The target is a DUF4178 domain-containing protein from Micromonosporaceae: MTAAHALGSAFLIDGRRWTVQARLDAVSTTQRWSEYLMAGDGQYTWLAVELLPTGAQTAQWQRCDARELGFDPAAPGIGGVPLREVERDSARYTVVGDLAGQLGADREGVLHFVDYVGDGIRAATEWFSEDGPVWLGYRREHHDPAAITPL

The starting binder is a minibinder of 80 residues: MYDDLKGIEGAQYFVVIYDEDMEIVEVFEVEDYDDALDLAEELSDELAEADDDEEYTVVIYAMFKEDGENIALNKKYEPR

Each effect reported here rests on an interface score from a structure prediction model, and the structures are likewise computed, not measured.

The site on the target mixes nonpolar and charged surface. Leu51, Leu52 and Pro53 form a nonpolar stretch, with Val86 and Val117 offering smaller nonpolar patches. Around them lie the basic residues Arg32, Arg84 and Arg122 and the acidic residues Glu50, Glu85, Glu87 and Glu141. Thr30 and Gln31 sit in a loop at one edge.

The starting binder covers this site mainly with strands. Its Phe14, Val16, Val27, Tyr61 and Met63 gather on the target's Pro53. Tyr18 and Asn74 meet Thr30, Glu23 pairs with Arg32, and Glu66 and Asp67 pair with Arg84. On strand 4, Glu69, Asn70 and Ile71 face the region of Val117, Arg122 and Glu141. This design serves as the current lead at the outset.

## Variant 1: Tyr18Gln/Tyr61Phe

Tyr18Gln/Tyr61Phe, when placed in the current lead, is predicted to shift binding to the target unfavorably, so the lead stays. Both positions are on strands. The side chain of Tyr18 hydrogen-bonds to the backbone of the target's Thr30 and also packs against that residue; Gln18 keeps the hydrogen bond but not the packing. Phe61 still rests on Pro53, as Tyr61 does. Phe lacks the hydroxyl of Tyr, which may matter, but no contact shows this and the two mutations are not separated.

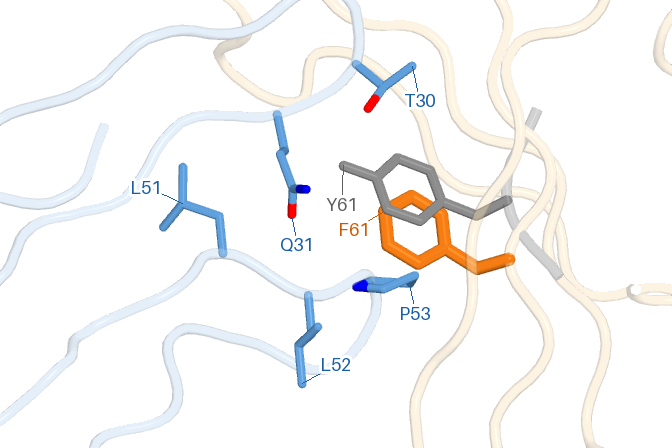
Close-up of Tyr61Phe, with the old side chain in gray, the new one in orange and the target's Thr30, Gln31, Leu51, Leu52 and Pro53 in blue. These views use one predicted model apiece and draw its polar contacts as dashes; the description keeps to bonds found in a majority of the models.

## Variant 2: Ile71Phe

The complex formed by the target and the binder bearing Ile71Phe is likely looser than with the current lead, which is retained. Ile71, on strand 4, packs against the target's Val117. Phe71 keeps that contact and adds one with Arg122, yet the binder's Tyr18 loses its hydrogen bond to the backbone of Thr30. Perhaps the bulkier ring fits this spot less well and disturbs the interface elsewhere.

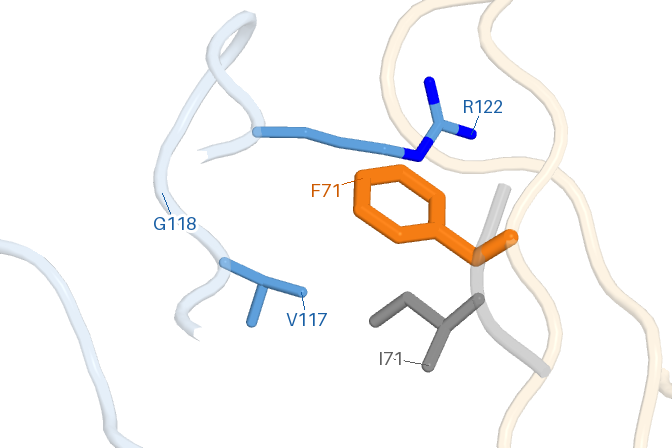
Close-up of Ile71Phe beside the target's Val117, Gly118 and Arg122.

## Variant 3: Leu5Tyr/Phe14Tyr

After Leu5Tyr/Phe14Tyr, the binder is predicted to bind less tightly, and the current lead is unchanged. Position 5 is in a loop and has no lasting contact with the target before or after. Position 14, on strand 1, packs on the target's Pro53 and Thr54 with either ring. Elsewhere, the binder's Tyr2 gains packing on Arg84, while Tyr18 loses its hydrogen bond to Thr30. One possibility is that the added hydroxyl at position 14 suits the nonpolar face of Pro53 less well, though the pair leaves this open.

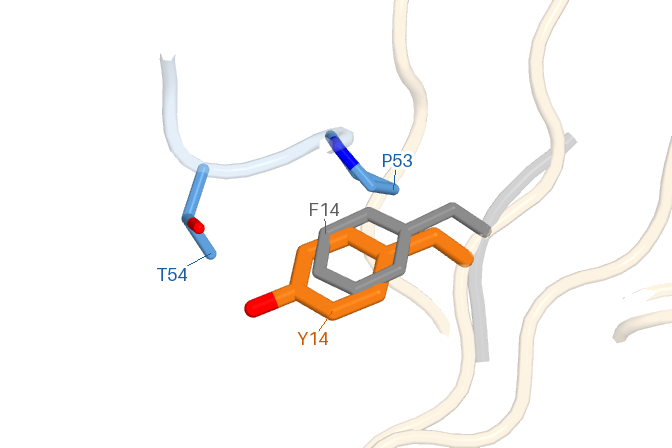
Close-up of Phe14Tyr beside the target's Pro53 and Thr54.

## Variant 4: Tyr61Arg/Asn70Ala

Probably, Tyr61Arg/Asn70Ala leaves the binder binding the target much less tightly, and the lead stands. In the lead, Tyr61 packs on the target's Pro53, and the backbone of Asn70 hydrogen-bonds to Arg122 and Glu141. The model cannot place the variant reliably, so its new contacts cannot be read. A charged Arg is a plausible misfit against nonpolar Pro53, but the share of each mutation is unknown.

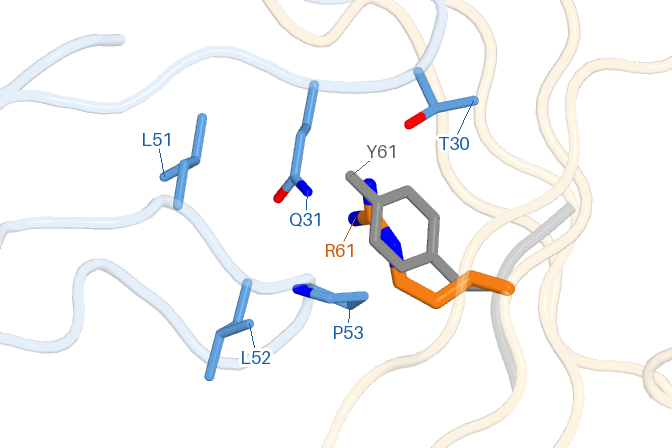
Close-up of Tyr61Arg near the target's Thr30, Gln31, Leu51, Leu52 and Pro53.

## Variant 5: Met22Gly/Asn70Asp

In silico, the affinity of the Met22Gly/Asn70Asp variant declines sharply relative to the current lead, which is kept. Met22 sits in a loop and packs on the target's Val27, Thr30 and Arg32; Asn70 contributes its backbone hydrogen bonds to Arg122 and Glu141. Here too the predicted placement is unreliable, leaving no new contacts to compare. Gly has no side chain to replace the packing of Met22, which may be part of the loss, but the variant does not isolate it.

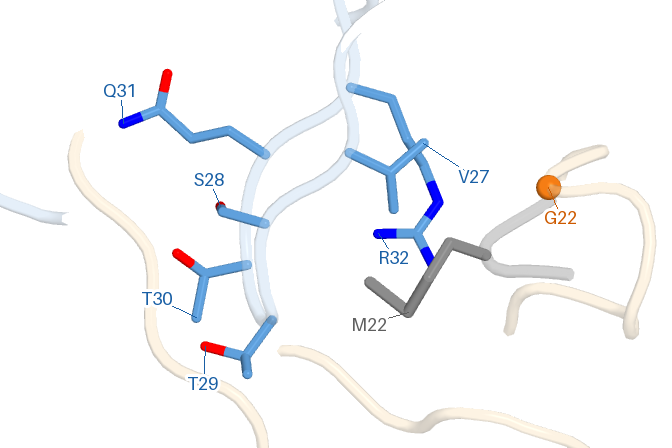
Close-up of Met22Gly near the target's Val27, Ser28, Thr29, Thr30, Gln31 and Arg32.

## Variant 6: Ile24Lys

Ile24Lys, when placed in the current lead, is predicted to shift binding strongly in the unfavorable direction, so the lead remains. Ile24 is a loop residue that only grazes the target's Leu52. The side chain of Lys24 hydrogen-bonds to the backbone of Leu52. The binder's Met1 also gains packing on Glu85 and its Tyr2 a hydrogen bond to Arg84, while Tyr18 loses its bond to Thr30. The new contacts evidently do not compensate in the model, perhaps because a charged side chain is costly beside nonpolar Leu52.

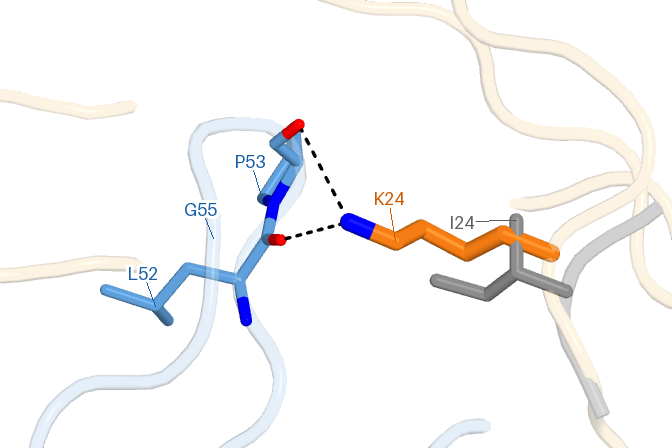
Close-up of Ile24Lys beside the target's Leu52, Pro53 and Gly55.

## Variant 7: Val27Ala/Glu69Arg

The complex formed by the target and the binder bearing Val27Ala/Glu69Arg is likely much looser than with the current lead, which holds its place. The binder's Val27, on strand 2, packs on the target's Pro53, and the smaller Ala27 still does. On strand 4, Glu69 packs on Val117, Arg122 and Glu141 and forms a salt bridge with Arg139. Arg69 instead hydrogen-bonds through its side chain to the backbone of Gly118 and packs on Gly120 and Glu141. Reversing the charge near Arg122 and Arg139 may be unfavorable, although Val27Ala could contribute.

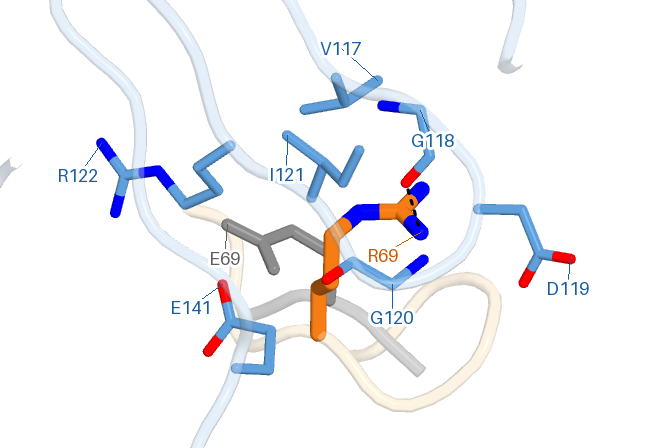
Close-up of Glu69Arg beside the target's Val117, Gly118, Asp119, Gly120, Ile121, Arg122 and Glu141.

## Variant 8: Tyr18Leu/Tyr61Phe

After Tyr18Leu/Tyr61Phe, the binder is predicted to bind less tightly, and the current lead is not replaced. Leu18 packs on the target's Thr30 but cannot make the side-chain hydrogen bond that Tyr18 makes to its backbone. Phe61 again packs on Pro53, and the binder's Lys76 gains packing on Thr30. The missing hydrogen bond is a reasonable suspect, but Tyr61Phe is present as well.

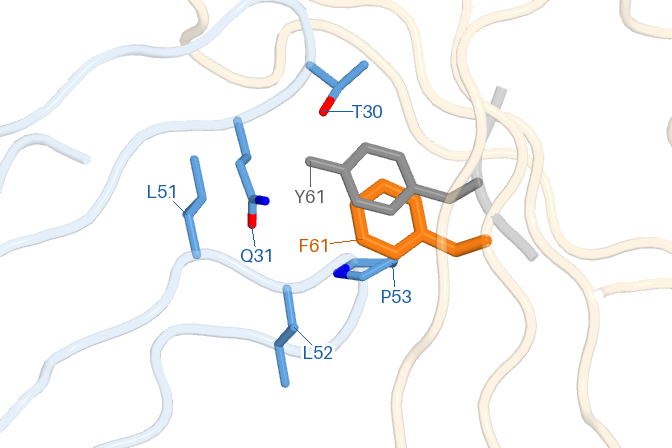
Close-up of Tyr61Phe in the variant with Tyr18Leu, beside the target's Thr30, Gln31, Leu51, Leu52 and Pro53.

## Variant 9: Ala72Tyr

Probably, Ala72Tyr leaves the binder binding the target about as tightly, and the current lead is kept. Ala72, on strand 4, makes only slight contact with the target's Leu52. Tyr72 packs on Leu52, Pro53 and Thr54 and hydrogen-bonds to Thr54. In the same model, the binder's Met63 loses its packing on those same three residues. The large ring seems to take over a surface already covered, which would explain the even result.

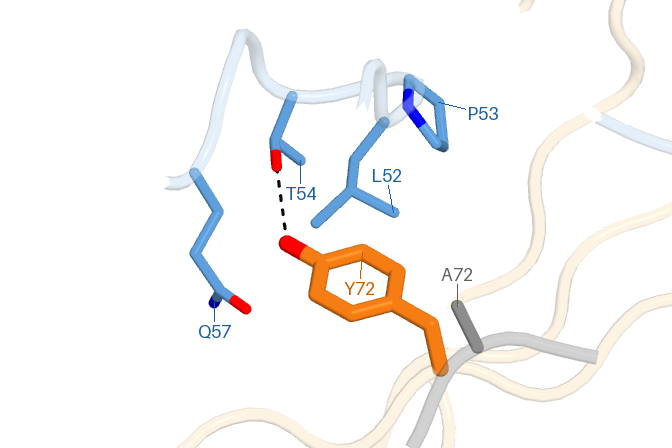
Close-up of Ala72Tyr beside the target's Leu52, Pro53, Thr54 and Gln57.

## Variant 10: Tyr61Glu/Leu73Phe

In silico, the affinity of the Tyr61Glu/Leu73Phe variant declines sharply relative to the current lead, which stays in place. Tyr61 packs on the target's Pro53, and Leu73, on strand 4, packs on Val86. The variant has no dependable predicted placement, so the fate of these contacts is unknown. A negative charge at position 61 may suit nonpolar Pro53 poorly, but Leu73Phe cannot be excluded as a cause.

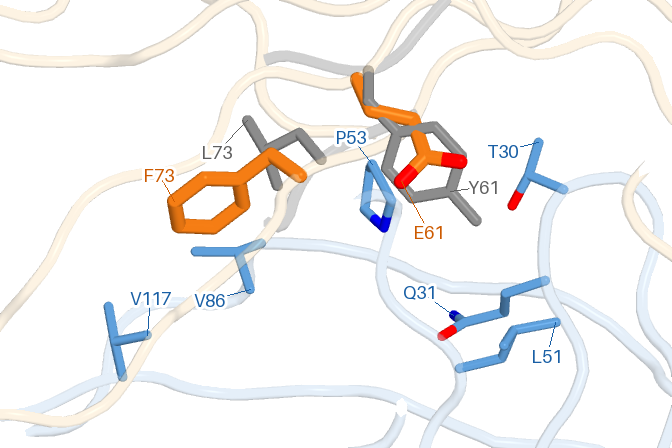
Close-up of Tyr61Glu and Leu73Phe near the target's Thr30, Gln31, Leu51, Pro53, Val86 and Val117.

## Variant 11: Tyr18Lys/Glu69Asp

Tyr18Lys/Glu69Asp, when placed in the current lead, is predicted to shift binding to the target favorably, and it becomes the new lead. Lys18 keeps the side-chain hydrogen bond to the backbone of Thr30 but gives up the packing of Tyr18. Asp69 loses the contacts of Glu69 with Val117, Arg122 and Arg139; its side chain hydrogen-bonds to the backbone of Gly120, and it packs on Gly120 and Glu141. The binder's Tyr2 also gains packing on Arg84, and Asn74 on Gln31. The shorter acid may suit the Gly120 loop better, but the benefit cannot be assigned to either mutation.

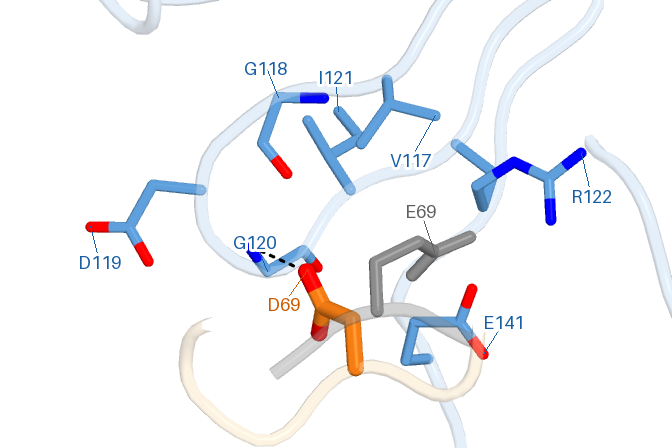
Close-up of Glu69Asp beside the target's Val117, Gly118, Asp119, Gly120, Ile121, Arg122 and Glu141.

## Variant 12: Asn74Arg

The complex formed by the target and the binder bearing Asn74Arg is likely tighter than with the current lead, so this variant takes over as lead. Asn74, on strand 4, hydrogen-bonds to the target's Thr30 and packs on Gln31. Arg74 packs on both residues and forms a salt bridge with Glu87, while the binder's Tyr2 loses its packing on Arg84. The likely gain is the pairing of opposite charges, which Asn cannot offer.

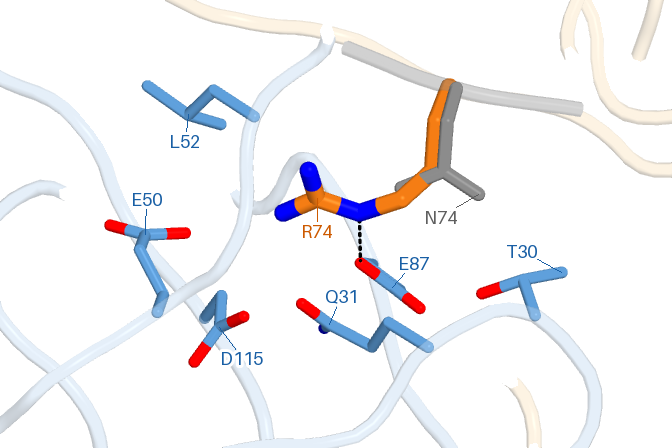
Close-up of Asn74Arg beside the target's Thr30, Gln31, Glu50, Leu52, Glu87 and Asp115.

## Variant 13: Tyr61Phe/Asp67Glu

After Tyr61Phe/Asp67Glu, the binder is predicted to bind far less tightly, and the current lead is retained. Phe61 packs on Pro53 as Tyr61 does. At loop position 67, both acids lie near the target's Asp119, a like charge. The binder's Asp69 even gains packing and a salt bridge with Arg122, and its Arg74 a salt bridge with Glu50. The contacts do not explain so large a predicted loss.

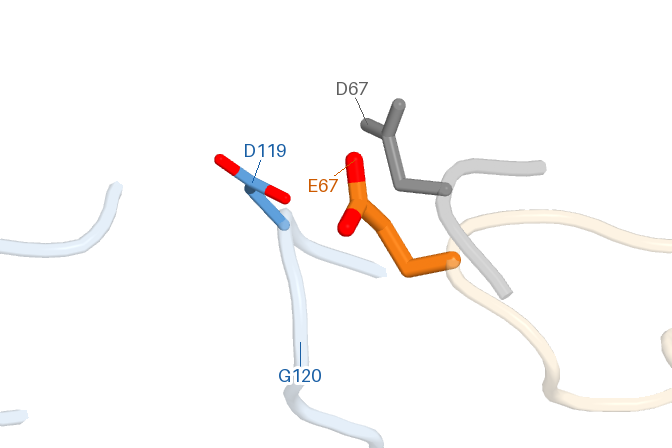
Close-up of Asp67Glu beside the target's Asp119 and Gly120.

## Variant 14: Leu5Tyr/Asp69Val

Probably, Leu5Tyr/Asp69Val leaves the binder binding the target more tightly, and it becomes the current lead. Tyr5, like Leu5, has no lasting contact with the target. Asp69 hydrogen-bonds to the backbone of Gly120 and packs on Glu141, whose like charge is close by. Val69 packs on Val117, Gly120, Ile121, Arg122 and Glu141. The binder's Asp67 also gains a salt bridge with Arg84 and a backbone-to-backbone hydrogen bond with Gly120. Exchanging a repelled charge for a nonpolar side chain plausibly helps, though the variant does not test Asp69Val alone.

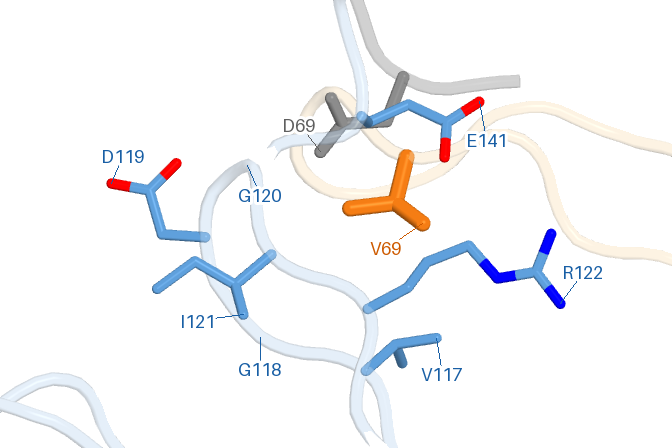
Close-up of Asp69Val beside the target's Val117, Gly118, Asp119, Gly120, Ile121, Arg122 and Glu141.

## Variant 15: Tyr61Phe/Glu66Ser

In silico, the affinity of the Tyr61Phe/Glu66Ser variant declines relative to the current lead, which stays. Phe61 keeps its packing on Pro53. Glu66, on strand 3, forms a salt bridge with the target's Arg84, where Ser66 makes only a hydrogen bond. The binder's Met22 gains packing on Thr29, but Val69 loses Val117 and Asn70 loses a hydrogen bond to Glu141. Losing the charge pairing with Arg84 may weaken the interface, with Tyr61Phe a possible contributor.

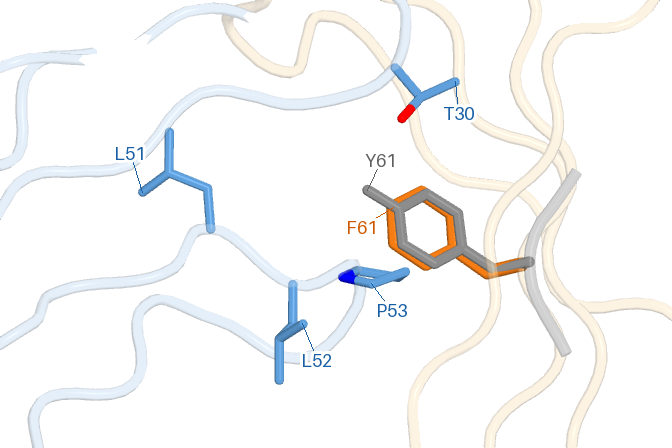
Close-up of Tyr61Phe in the variant with Glu66Ser, beside the target's Thr30, Leu51, Leu52 and Pro53.

## Variant 16: Arg74Leu

Arg74Leu, when placed in the current lead, is predicted to shift binding strongly in the unfavorable direction, and the lead is unchanged. Arg74 packs on the target's Thr30 and Gln31 and pairs with Glu87; Leu74 has no lasting contact. The binder's Tyr2 gains packing on Glu85 and Tyr5 a hydrogen bond to Arg84, but Met63 loses Leu52, and Asp67 loses both its salt bridge with Arg84 and its backbone hydrogen bond with Gly120. Leu carries no charge to pair with Glu87, which probably accounts for part of the decline.

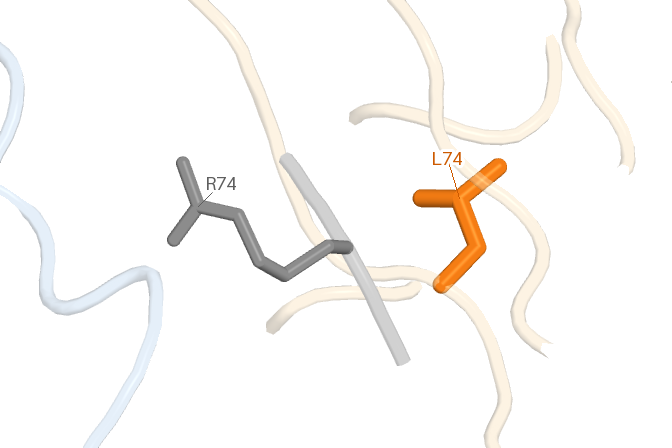
Close-up of Arg74Leu, with the old binder laid onto the new pose and no target residue close enough to be drawn.

## The final design

The overall best is the Leu5Tyr/Asp69Val variant, which differs from the starting binder by Leu5Tyr, Tyr18Lys, Glu69Val and Asn74Arg. Its interface is predicted with confidence, and its computed affinity is far better than that of the start.

The final binder: MYDDYKGIEGAQYFVVIKDEDMEIVEVFEVEDYDDALDLAEELSDELAEADDDEEYTVVIYAMFKEDGVNIALRKKYEPR

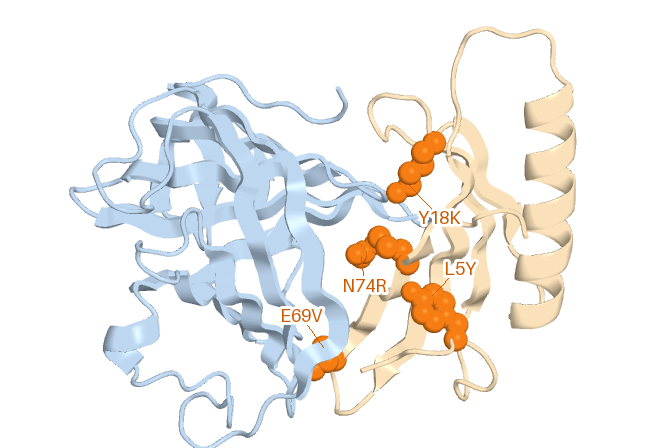
The whole final complex, with the target in pale blue, the binder in pale orange and the side chains that differ from the start as orange spheres.

## What this target wants from a binder

The predictions favor a nonpolar center ringed by matched charges. Against the target's Pro53, they favor keeping Tyr61: Arg and Glu there accompany severe predicted losses, and Phe appears in four losing variants, although always with a second mutation. Phe14 and Val27 belong to the same nonpolar cluster, but their replacements were also tested only in pairs. Near Leu52, Ile24 is preferred to a charged Lys, while position 72 tolerates either Ala or Tyr.

Position 74 gives the clearest lesson, since both of its mutations were tested alone: a long, basic Arg that can reach Glu87 is favored over Asn and over Leu. Position 69 appears to want a small nonpolar side chain such as Val, and Arg is best avoided, though every change there came with another. At position 71, Ile is favored over the bulkier Phe.

At position 18, Lys is a good choice for hydrogen bonding to the backbone of Thr30, but that bond is not sufficient, since Gln makes it too in a losing pair. An acid at position 66 suits Arg84, and Asp67, Met22 and Asn70 are prudently kept, with the caution that none was changed alone.